Design review of an antibody Fv against a Nonomuraea mobile element protein

The starting design is an antibody Fv that sits on a mobile element protein from Nonomuraea, its heavy chain (HC) gathered around a target loop and its light chain (LC) lying across the neighbouring strands. Nothing here is measured in a lab: every structure and every outcome is a computed prediction.

Target sequence: MGINVELLRHEPPARPLAKGKRQERPVFTVLEQVIDWDGLLPQLLGRVYNSGRTPTIDRIDPHGYVIFDEAQVRSLLVELPQLAKVAHEESEQQMVRELQRLSTACLATPGLQLCFNGD

Starting design: VH: EVQLVESGGGLVKPGGSLRLSCAASGFTISTSVMHWVRQTPEKRLEWVATITPARTKTYFPDSVKGRFTISRDNAKNSLYLQMNSLRAEDTAVYYCARQNSYSTPLNRPDKFVWGQGTTVTVSS VL: DIVMTQTPLSLSVTPGQPASISCKSSQRVNRYTGRSHLNWYLQKPGQSPQLLIYYASNRYSGVPDRFSGSGSGTDFTLKISRVEAEDVGVYYCMQDKKFPLTFGGGTKVEIK

Computed backbone of the complex, before any changes:
């Protein structure tokens, strides 16, 4: 399996935090996800990596995770056509369309974030 | 609306071969992750094969690797399991199953939808 | 491989009483911030398995609200608040985080 992509809503703490304490782990609600069963996304990312045209896409880590805020998702959406150009098979094109859909959904509601979860 | 109908089960001797078929309707098989899962006489459920939309990836547990192959025919919207060198422990009810591969909105489950099954008996 | 361990192996329940089934995985079934890839199925007598709960806690369409799933990481629970006659069957948990896909051994639920 490759890189899973999740549309997140950050949840506020259920109770006010104790004085001098910070919430150690953010709480998220996953609104949607794309599961990369075929490992297509790492392959696609490799085809555009360090091209000079996809600086936001280049931040995606296949072996970790990254969470993009609204500004980064706007940049990602602008870069996705470059990924589409290197998507040769129907399954790869479908992956790019799902990324476009999630990015658009993320921007449609304030406060949402997009997460790329590597293995 | 989504339906999966397995066929091709039967009685076969050890060392024999059998080809299972799964006819899909209500969805397009070429854009889904498809599985074969078997249920032993002891009622244990065991995953036995996966084929992904890219067709470049098939997955098998060690118990069947090298003996079973999974394929699909997109024009017929059908999934196949070729079983070779069958053993007594391969006796089971075989289900085909669909899993939504690319999009799982919170209000739409990542479905693992099952067929009704076809019985394979491997016996002398 | 992720081993899925269900307890108990069987339950005999008086109608209207609660039931609780545990599923423990040998490894976490979630990625980083992601949802737990833990599902619950019910196989009623003479039928194929049917989805009850996906992502640990989400009821599938048409599943009564007396069914609830909870847990995260490696420790998961299915609860039936009031068991009814149609709830009889074998319950299985399953992880689909990574290959091989693995199932729990099943928990048979019967009515007294």
């Amino acid at each position: 399996m490759g890189i899973n992509v999740e549309l997140l809503r950050h949840e506020p703490p259920a109770r006010p935090l104790a004085k001098g304490k910070r919430q150690e782990r953010p709480v998220f609600t996953v609104l949607e996800q794309v599961i990369d069963w075929d490992g297509l996304l790492p392959q696609l990312l490799g085809r555009v990596y360090n091209s000079g045209r996809t600086p936001t896409i280049d931040r995606i880590d296949p072996h970790g995770y990254v969470i993009f805020d609204e500004a980064q998702v706007r940049s990602l959406l602008v870069e996705l056509p470059q990924l589409a150009k290197v998507a040769h098979e129907e399954s790869e094109q479908q992956m790019v369309r799902e990324l476009q859909r999630l990015s658009t959904a993320c921007l449609a509601t304030p406060g949402l974030q997009l997460c790329f979860n590597g293995d | 609306e989504v339906q999966l109908v397995e066929s091709g089960g039967g009685l076969v001797k050890p060392g024999g071969s059998l080809r299972l078929s799964c006819a899909a309707s209500g969805f397009t098989i070429s854009t889904s992750v498809m599985h074969w899962v078997r249920q032993t006489p002891e009622k244990r459920l065991e995953w036995v094969a996966t084929i992904t939309p890219a067709r470049t990836k098939t997955y098998f547990p060690d118990s069947v690797k090298g003996r079973f192959t999974i394929s699909r025919d997109n024009a017929k919207n059908s999934l196949y399991l070729q079983m070779n060198s069958l053993r007594a422990e391969d006796t089971a009810v075989y289900y085909c199953a669909r899993q939504n591969s690319y999009s799982t909105p919170l209000n739409r489950p990542d479905k693992f939808v099952w067929g009704q099954g076809t019985t394979v008996t491997v016996s002398s | 491989d992720i081993v899925m361990t269900q307890t108990p192996l069987s339950l005999s329940v008086t109608p209207g009483q609660p039931a609780s089934i545990s599923c423990k995985s040998s490894q976490r079934v979630n990625r980083y911030t992601g949802r737990s890839h833990l599902n619950w199925y019910l196989q009623k007598p003479g039928q194929s398995p049917q989805l009850l709960i996906y992502y640990a806690s989400n009821r599938y369409s048409g599943v009564p609200d007396r069914f609830s799933g909870s847990g995260s990481g490696t420790d998961f629970t299915l609860k039936i608040s009031r068991v009814e006659a149609e709830d009889v069957g074998v319950y299985y948990c399953m992880q689909d985080k990574k290959f091989p896909l693995t199932f729990g051994g099943g928990t048979k639920v019967e009515i007294k």

Numbering runs sequentially along each chain, and residues without an HC or LC label belong to the target. At the outset, Trp37 is surrounded by HC Val33, HC His35, HC Gln99 and LC Phe99, while Asp38 takes hydrogen bonds from CDR-H2 and HC Tyr102. CDR-H3 runs beside the strand carrying Gln33, and CDR-L1 covers Phe28, Val30 and Tyr65. Each round alters the template, meaning the best design so far, and is judged against it.

Round 1 makes HC Val33Ile/Tyr102Gly, where the valine rests against Trp37 and the tyrosine hydrogen-bonds to Asp38. The predicted outcome is a loss of binding. The variant cannot be placed reliably on the target, so crowding at Trp37 and the missing tyrosine bond are only possible causes.

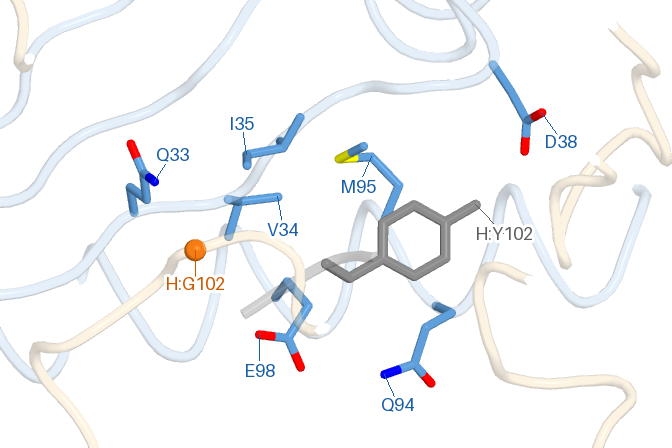
HC Tyr102Gly is overlaid on the template's pose near Ile35 and Asp38, with the old side chain gray, the new one orange and target residues blue. Dashes in these pictures mark polar contacts in a single prediction; some don't hold up in repeat predictions, and the text doesn't count them.

Round 2 makes LC Tyr32Pro/Arg35Leu, at residues lying against Tyr65 and Val30 respectively. Here the takeaway is that predicted binding improves, and the pair enters the template. Both new residues keep those partners, and HC Tyr59 gains a hydrogen bond to the Trp37 backbone. Leucine plausibly suits the nonpolar Val30 better than arginine, and proline may steady the loop, but their shares cannot be separated.

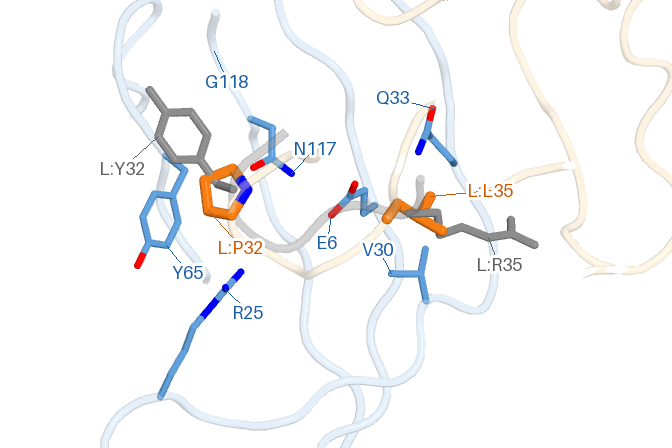
LC Tyr32Pro/Arg35Leu is shown with Val30, Tyr65 and Asn117.

Round 3 makes LC Tyr55Ala/Asp96Arg. The tyrosine hydrogen-bonds to Gln33, and the aspartate only grazes Met1. Set against the template, this variant is modelled as a much weaker binder. No dependable pose emerges, though alanine cannot keep the tyrosine's bond and a long, positive arginine may fit poorly in the aspartate's place.

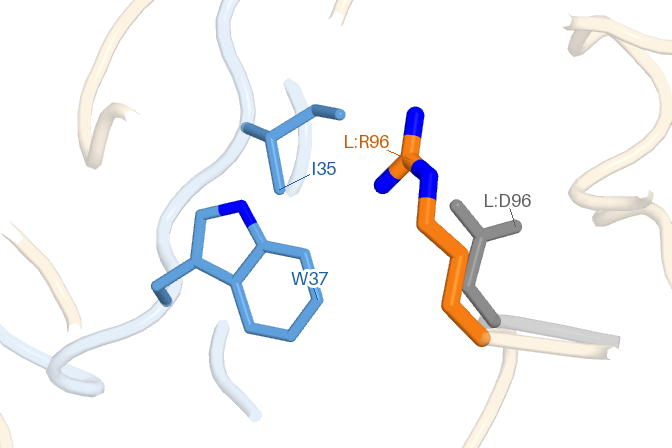
LC Asp96Arg is shown near Ile35 and Trp37.

Round 4 makes HC Thr56Asp/LC His37Tyr. The threonine has no lasting target contact, and the histidine just brushes Asn4 and Gln33. The computed outcome is a gain in binding, and both substitutions carry forward. LC Tyr37 hydrogen-bonds to Asn4, while HC Asp56 hardly reaches Asp38, although its neighbour HC Arg55 gains a backbone hydrogen bond there. The tyrosine's longer reach or a resettled CDR-H2 could outweigh the contacts lost around Trp37 and Asp38.

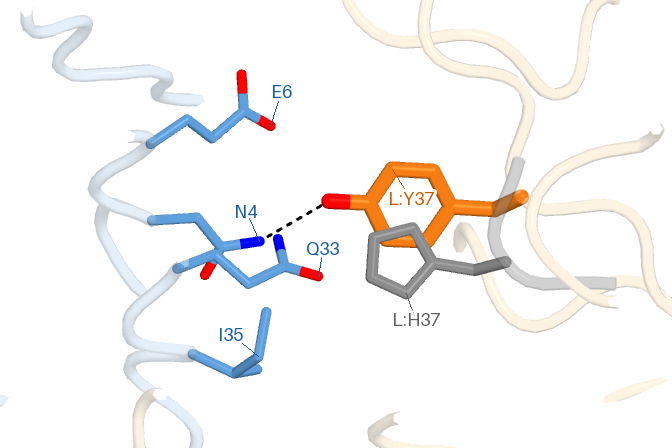
LC His37Tyr is shown with Asn4, Glu6 and Gln33.

Round 5 makes HC Arg55Ile/LC Leu35Gly. The arginine forms salt bridges with Glu89 and Glu92, hydrogen-bonds to Gln43 and lies along Asp38 and Leu40; the leucine covers Val30. Predicted binding deteriorates sharply. Isoleucine keeps only the Asp38 contacts and glycine has no steady partner, so lost charge pairing and lost nonpolar packing may both contribute.

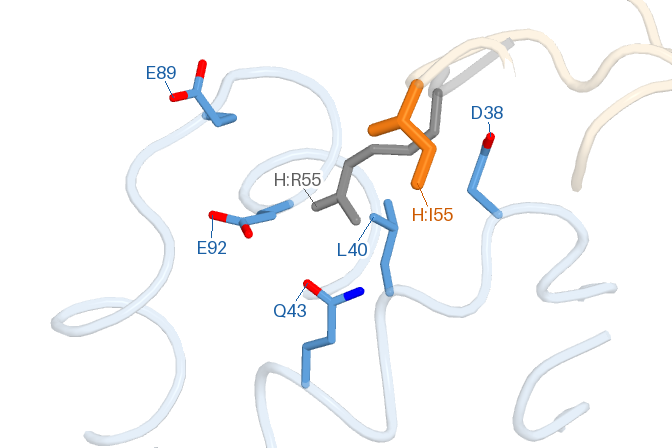
HC Arg55Ile is shown with Asp38, Gln43, Glu89 and Glu92.

Round 6 makes LC Pro32His alone, where the proline leans on Tyr65. The variant is predicted to be an equivalent binder, and the template keeps proline. Histidine retains Tyr65 and adds Gly64 and a backbone hydrogen bond to Asn117, while HC Ala54 lets go of Asp38. The gains and losses may simply cancel.

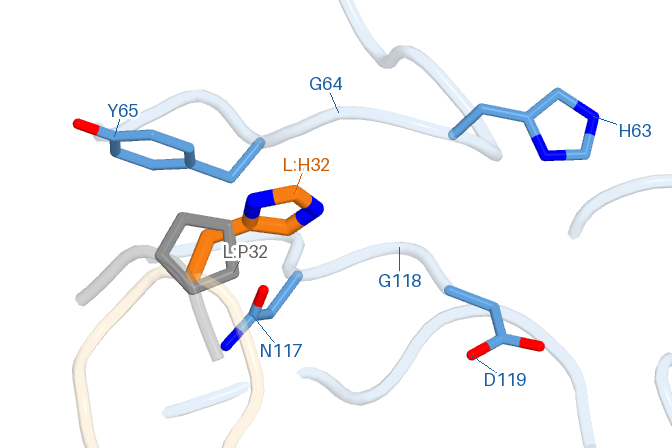
LC Pro32His is shown with Gly64, Tyr65 and Asn117.

Round 7 makes LC Thr33Val. In the template, this threonine hydrogen-bonds to Glu6 and touches Cys115. The outcome is a large gain in predicted binding, and valine joins the template. It nestles against Phe28, Tyr65 and Ile67 and makes a backbone hydrogen bond to Asn117; elsewhere HC Tyr102 engages Glu32 and HC Pro105 meets Val30. Exchanging a hydroxyl for a methyl at nearly constant size probably suits this hydrophobic patch, and here the credit belongs to one substitution.

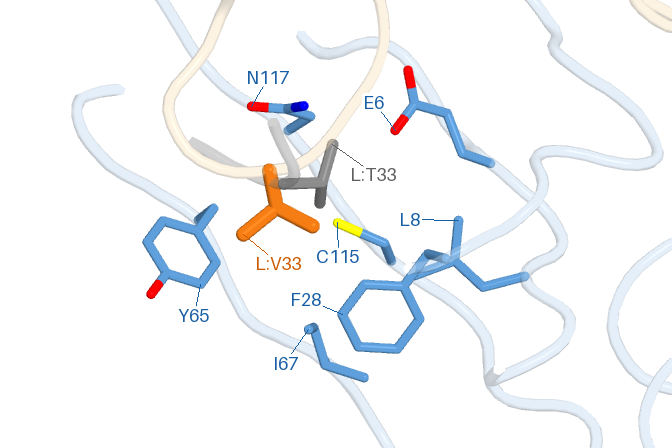
LC Thr33Val is shown with Glu6, Phe28, Tyr65 and Ile67.

Round 8 makes LC Pro32Ser/Leu35Thr, replacing the residues that cover Tyr65 and Val30. The takeaway is that modelled binding falls steeply. Serine hydrogen-bonds to the backbone of His63, Gly64 and Gly118, and threonine leaves Val30 to bond with Glu6, while CDR-H2 loses backbone bonds to Asp38. New polar contacts must compete with water, and these apparently do not repay what is lost.

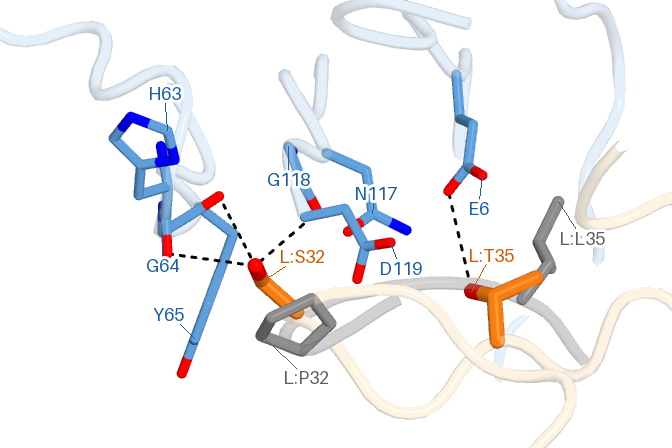
LC Pro32Ser/Leu35Thr is shown near Glu6, Gly64, Tyr65 and Gly118, with the template overlaid on the new pose.

Round 9 makes HC Arg55Trp/Gln99Glu. The arginine pairs with Glu89 and Glu92, and the glutamine flanks Trp37. Compared with the template, the variant is expected to bind far more weakly. Tryptophan lies against Leu40 and both glutamates without pairing their charges, and HC Glu99 still touches Trp37. The missing salt bridges are a likely cost, as is partly burying a new charge.

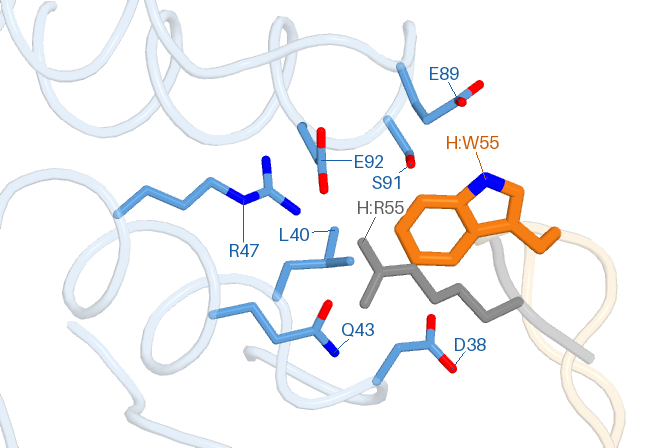
HC Arg55Trp is shown with Leu40, Glu89 and Glu92.

Round 10 makes HC Pro105Trp/LC Arg31Leu. The proline sits on Val30, while the arginine contacts Asn4 and hydrogen-bonds to the Asn117 backbone. The predicted outcome is a large loss of binding. The Fv shifts, tryptophan only skims Glu32, and leucine touches Asn117 without the bond. CDR-H3 also loses its backbone pairing with Gln33, which suggests that the bulky ring may dislodge the loop.

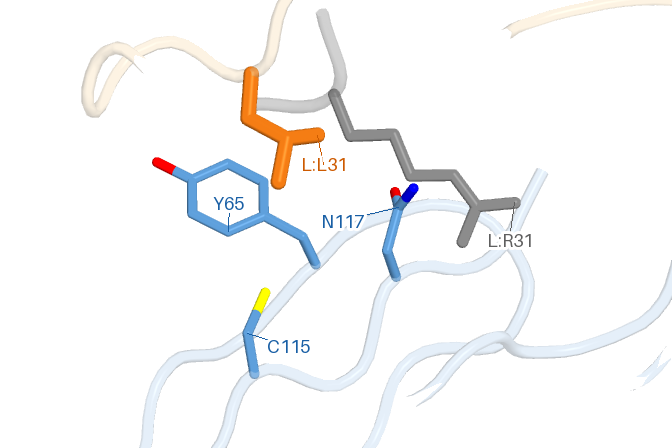
LC Arg31Leu is shown near Tyr65, Cys115 and Asn117, with the template overlaid on the new pose.

Round 11 makes HC Leu106Val/LC Val33Leu. The leucine touches Thr29, and the valine occupies the patch of Phe28, Tyr65 and Ile67. Computed binding deteriorates greatly. HC Val106 moves to Leu31 through Gln33, LC Leu33 trades Phe28 for Cys115, and CDR-H2 loses backbone bonds to Asp38. Both substitutions stay hydrophobic, so size and shape seem to matter in at least one place.

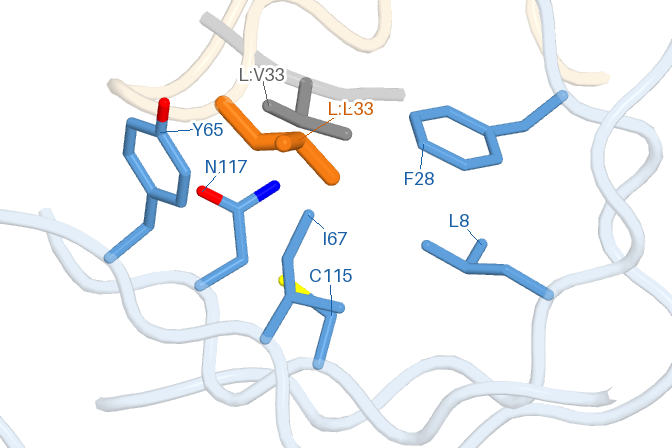
LC Val33Leu is shown with Phe28, Tyr65, Ile67 and Cys115.

Round 12 makes HC Ser101Val/Ser103Lys, at serines that pair backbone to backbone with Ile35 and Gln33. The variant is a far weaker binder than the template in the prediction. Both pairings give way to glancing contact, and HC Tyr102 leaves Glu32. Larger side chains may keep the loop from lying close to the target.

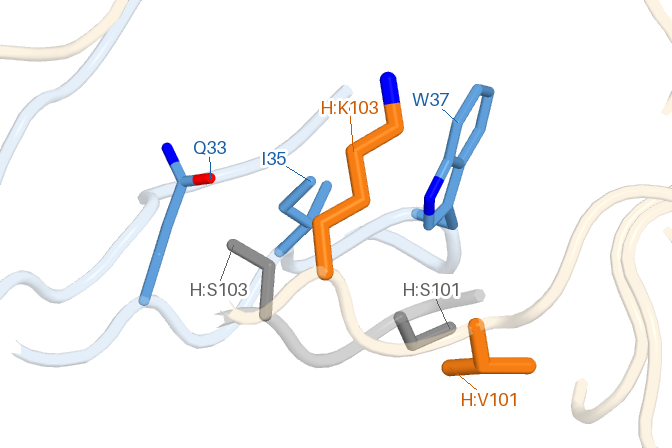
HC Ser101Val/Ser103Lys is shown with Gln33, Ile35 and Trp37.

Round 13 makes HC Ala54Asp/LC Gly34His. The alanine touches Asp38 and bonds to it through the backbone, while the glycine has no regular partner. The outcome is a heavy loss of predicted binding. Histidine gains a bond to Glu6 and broad contact around Phe28, and aspartate bonds to Ser91 but sits close to the negative Asp38. Repulsion there, or strain from replacing glycine, may outweigh the added contacts.

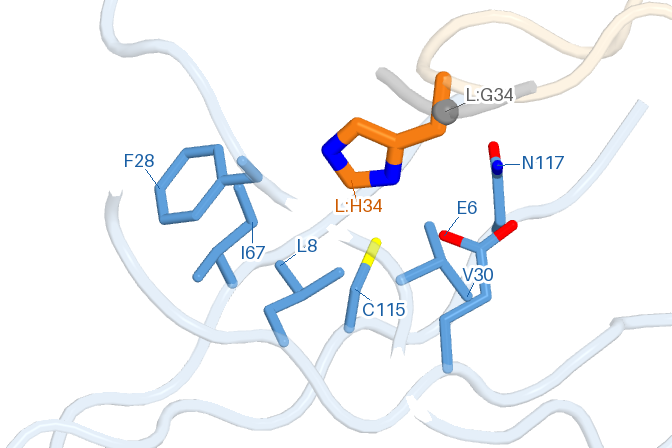
LC Gly34His is shown with Glu6, Leu8, Phe28 and Val30.

Round 14 makes HC Leu106Ile/LC Leu35Ile, where the leucines meet Thr29 and Val30. The takeaway is a steep drop in modelled binding. HC Ile106 moves to Val30 and Leu31, LC Ile35 keeps Val30 and adds Glu6, and HC Tyr102 loses Glu32. Branching next to the backbone may disturb the loops, but the contacts do not explain so large an effect.

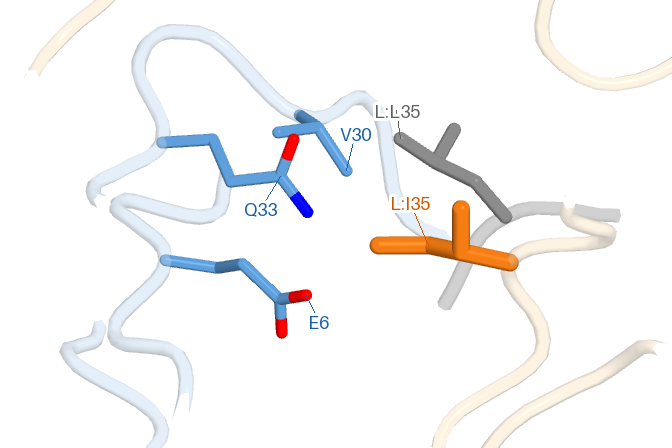
LC Leu35Ile is shown with Glu6, Val30 and Gln33.

Round 15 makes HC Thr52Tyr/LC Phe99Tyr. Both old residues border Trp37; the threonine also bonds to Asp38, and the phenylalanine touches Met1. Set against the template, the variant is predicted to bind much more weakly. Its placement is too uncertain to read contacts from, but the space around Trp37 may not admit the added bulk.

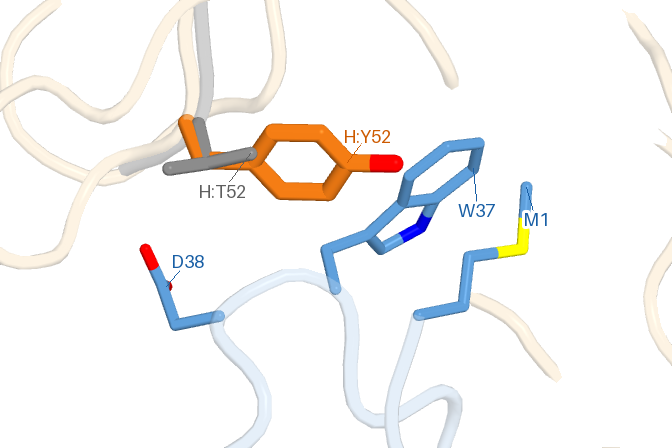
HC Thr52Tyr is overlaid on the template's pose near Met1, Trp37 and Asp38.

Round 16 makes HC Asn100Val/Ser101Ile. The asparagine lightly touches Ile35 and Trp37, and the serine pairs with the Ile35 backbone. The computed outcome is a large loss of binding. Valine grazes Ile35, and isoleucine keeps the pairing and adds side-chain contact, so the local changes offer little explanation. The cost may lie elsewhere, as HC Tyr102 leaves Glu32 and HC Pro53 leaves Asp38.

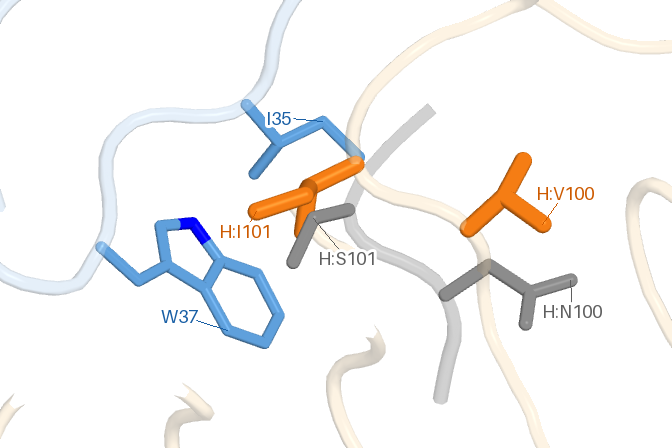
HC Asn100Val/Ser101Ile is shown with Ile35 and Trp37.

The best design overall is the round 7 template, carrying HC Thr56Asp and LC Tyr32Pro/Thr33Val/Arg35Leu/His37Tyr. It is predicted to bind far better than the start, with a confidently modelled interface.

Final design: VH: EVQLVESGGGLVKPGGSLRLSCAASGFTISTSVMHWVRQTPEKRLEWVATITPARDKTYFPDSVKGRFTISRDNAKNSLYLQMNSLRAEDTAVYYCARQNSYSTPLNRPDKFVWGQGTTVTVSS VL: DIVMTQTPLSLSVTPGQPASISCKSSQRVNRPVGLSYLNWYLQKPGQSPQLLIYYASNRYSGVPDRFSGSGSGTDFTLKISRVEAEDVGVYYCMQDKKFPLTFGGGTKVEIK

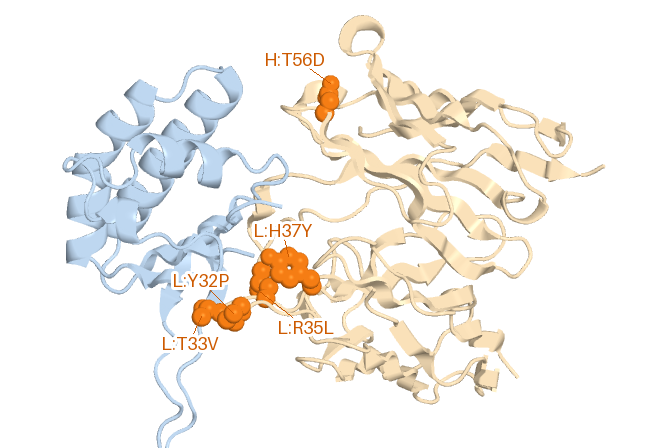
The final complex is shown with the target pale blue, the binder pale orange and side chains that differ from the start as orange spheres.

On the light chain, the predictions most clearly favor a compact nonpolar valine at LC 33, against Phe28, Tyr65 and Ile67. Proline and histidine serve about equally at LC 32. The remaining preferences rest on paired substitutions and are less certain: leucine at LC 35 over Val30, tyrosines at LC 37 and LC 55 to bond with Asn4 and Gln33, and arginine at LC 31 to reach the Asn117 backbone.

On the heavy chain, they favor small, uncharged residues at HC 52 and HC 54 beside Asp38, arginine at HC 55 for Glu89 and Glu92, and serines at HC 101 and HC 103, where CDR-H3 pairs with the target backbone and HC Tyr102 meets Glu32. They disfavor extra bulk around Trp37 or at HC 105, an acid at HC 54, and trading nonpolar packing for hydrogen bonds. Even conservative aliphatic swaps deserve caution, since a variant can gain contacts locally while loosening those elsewhere.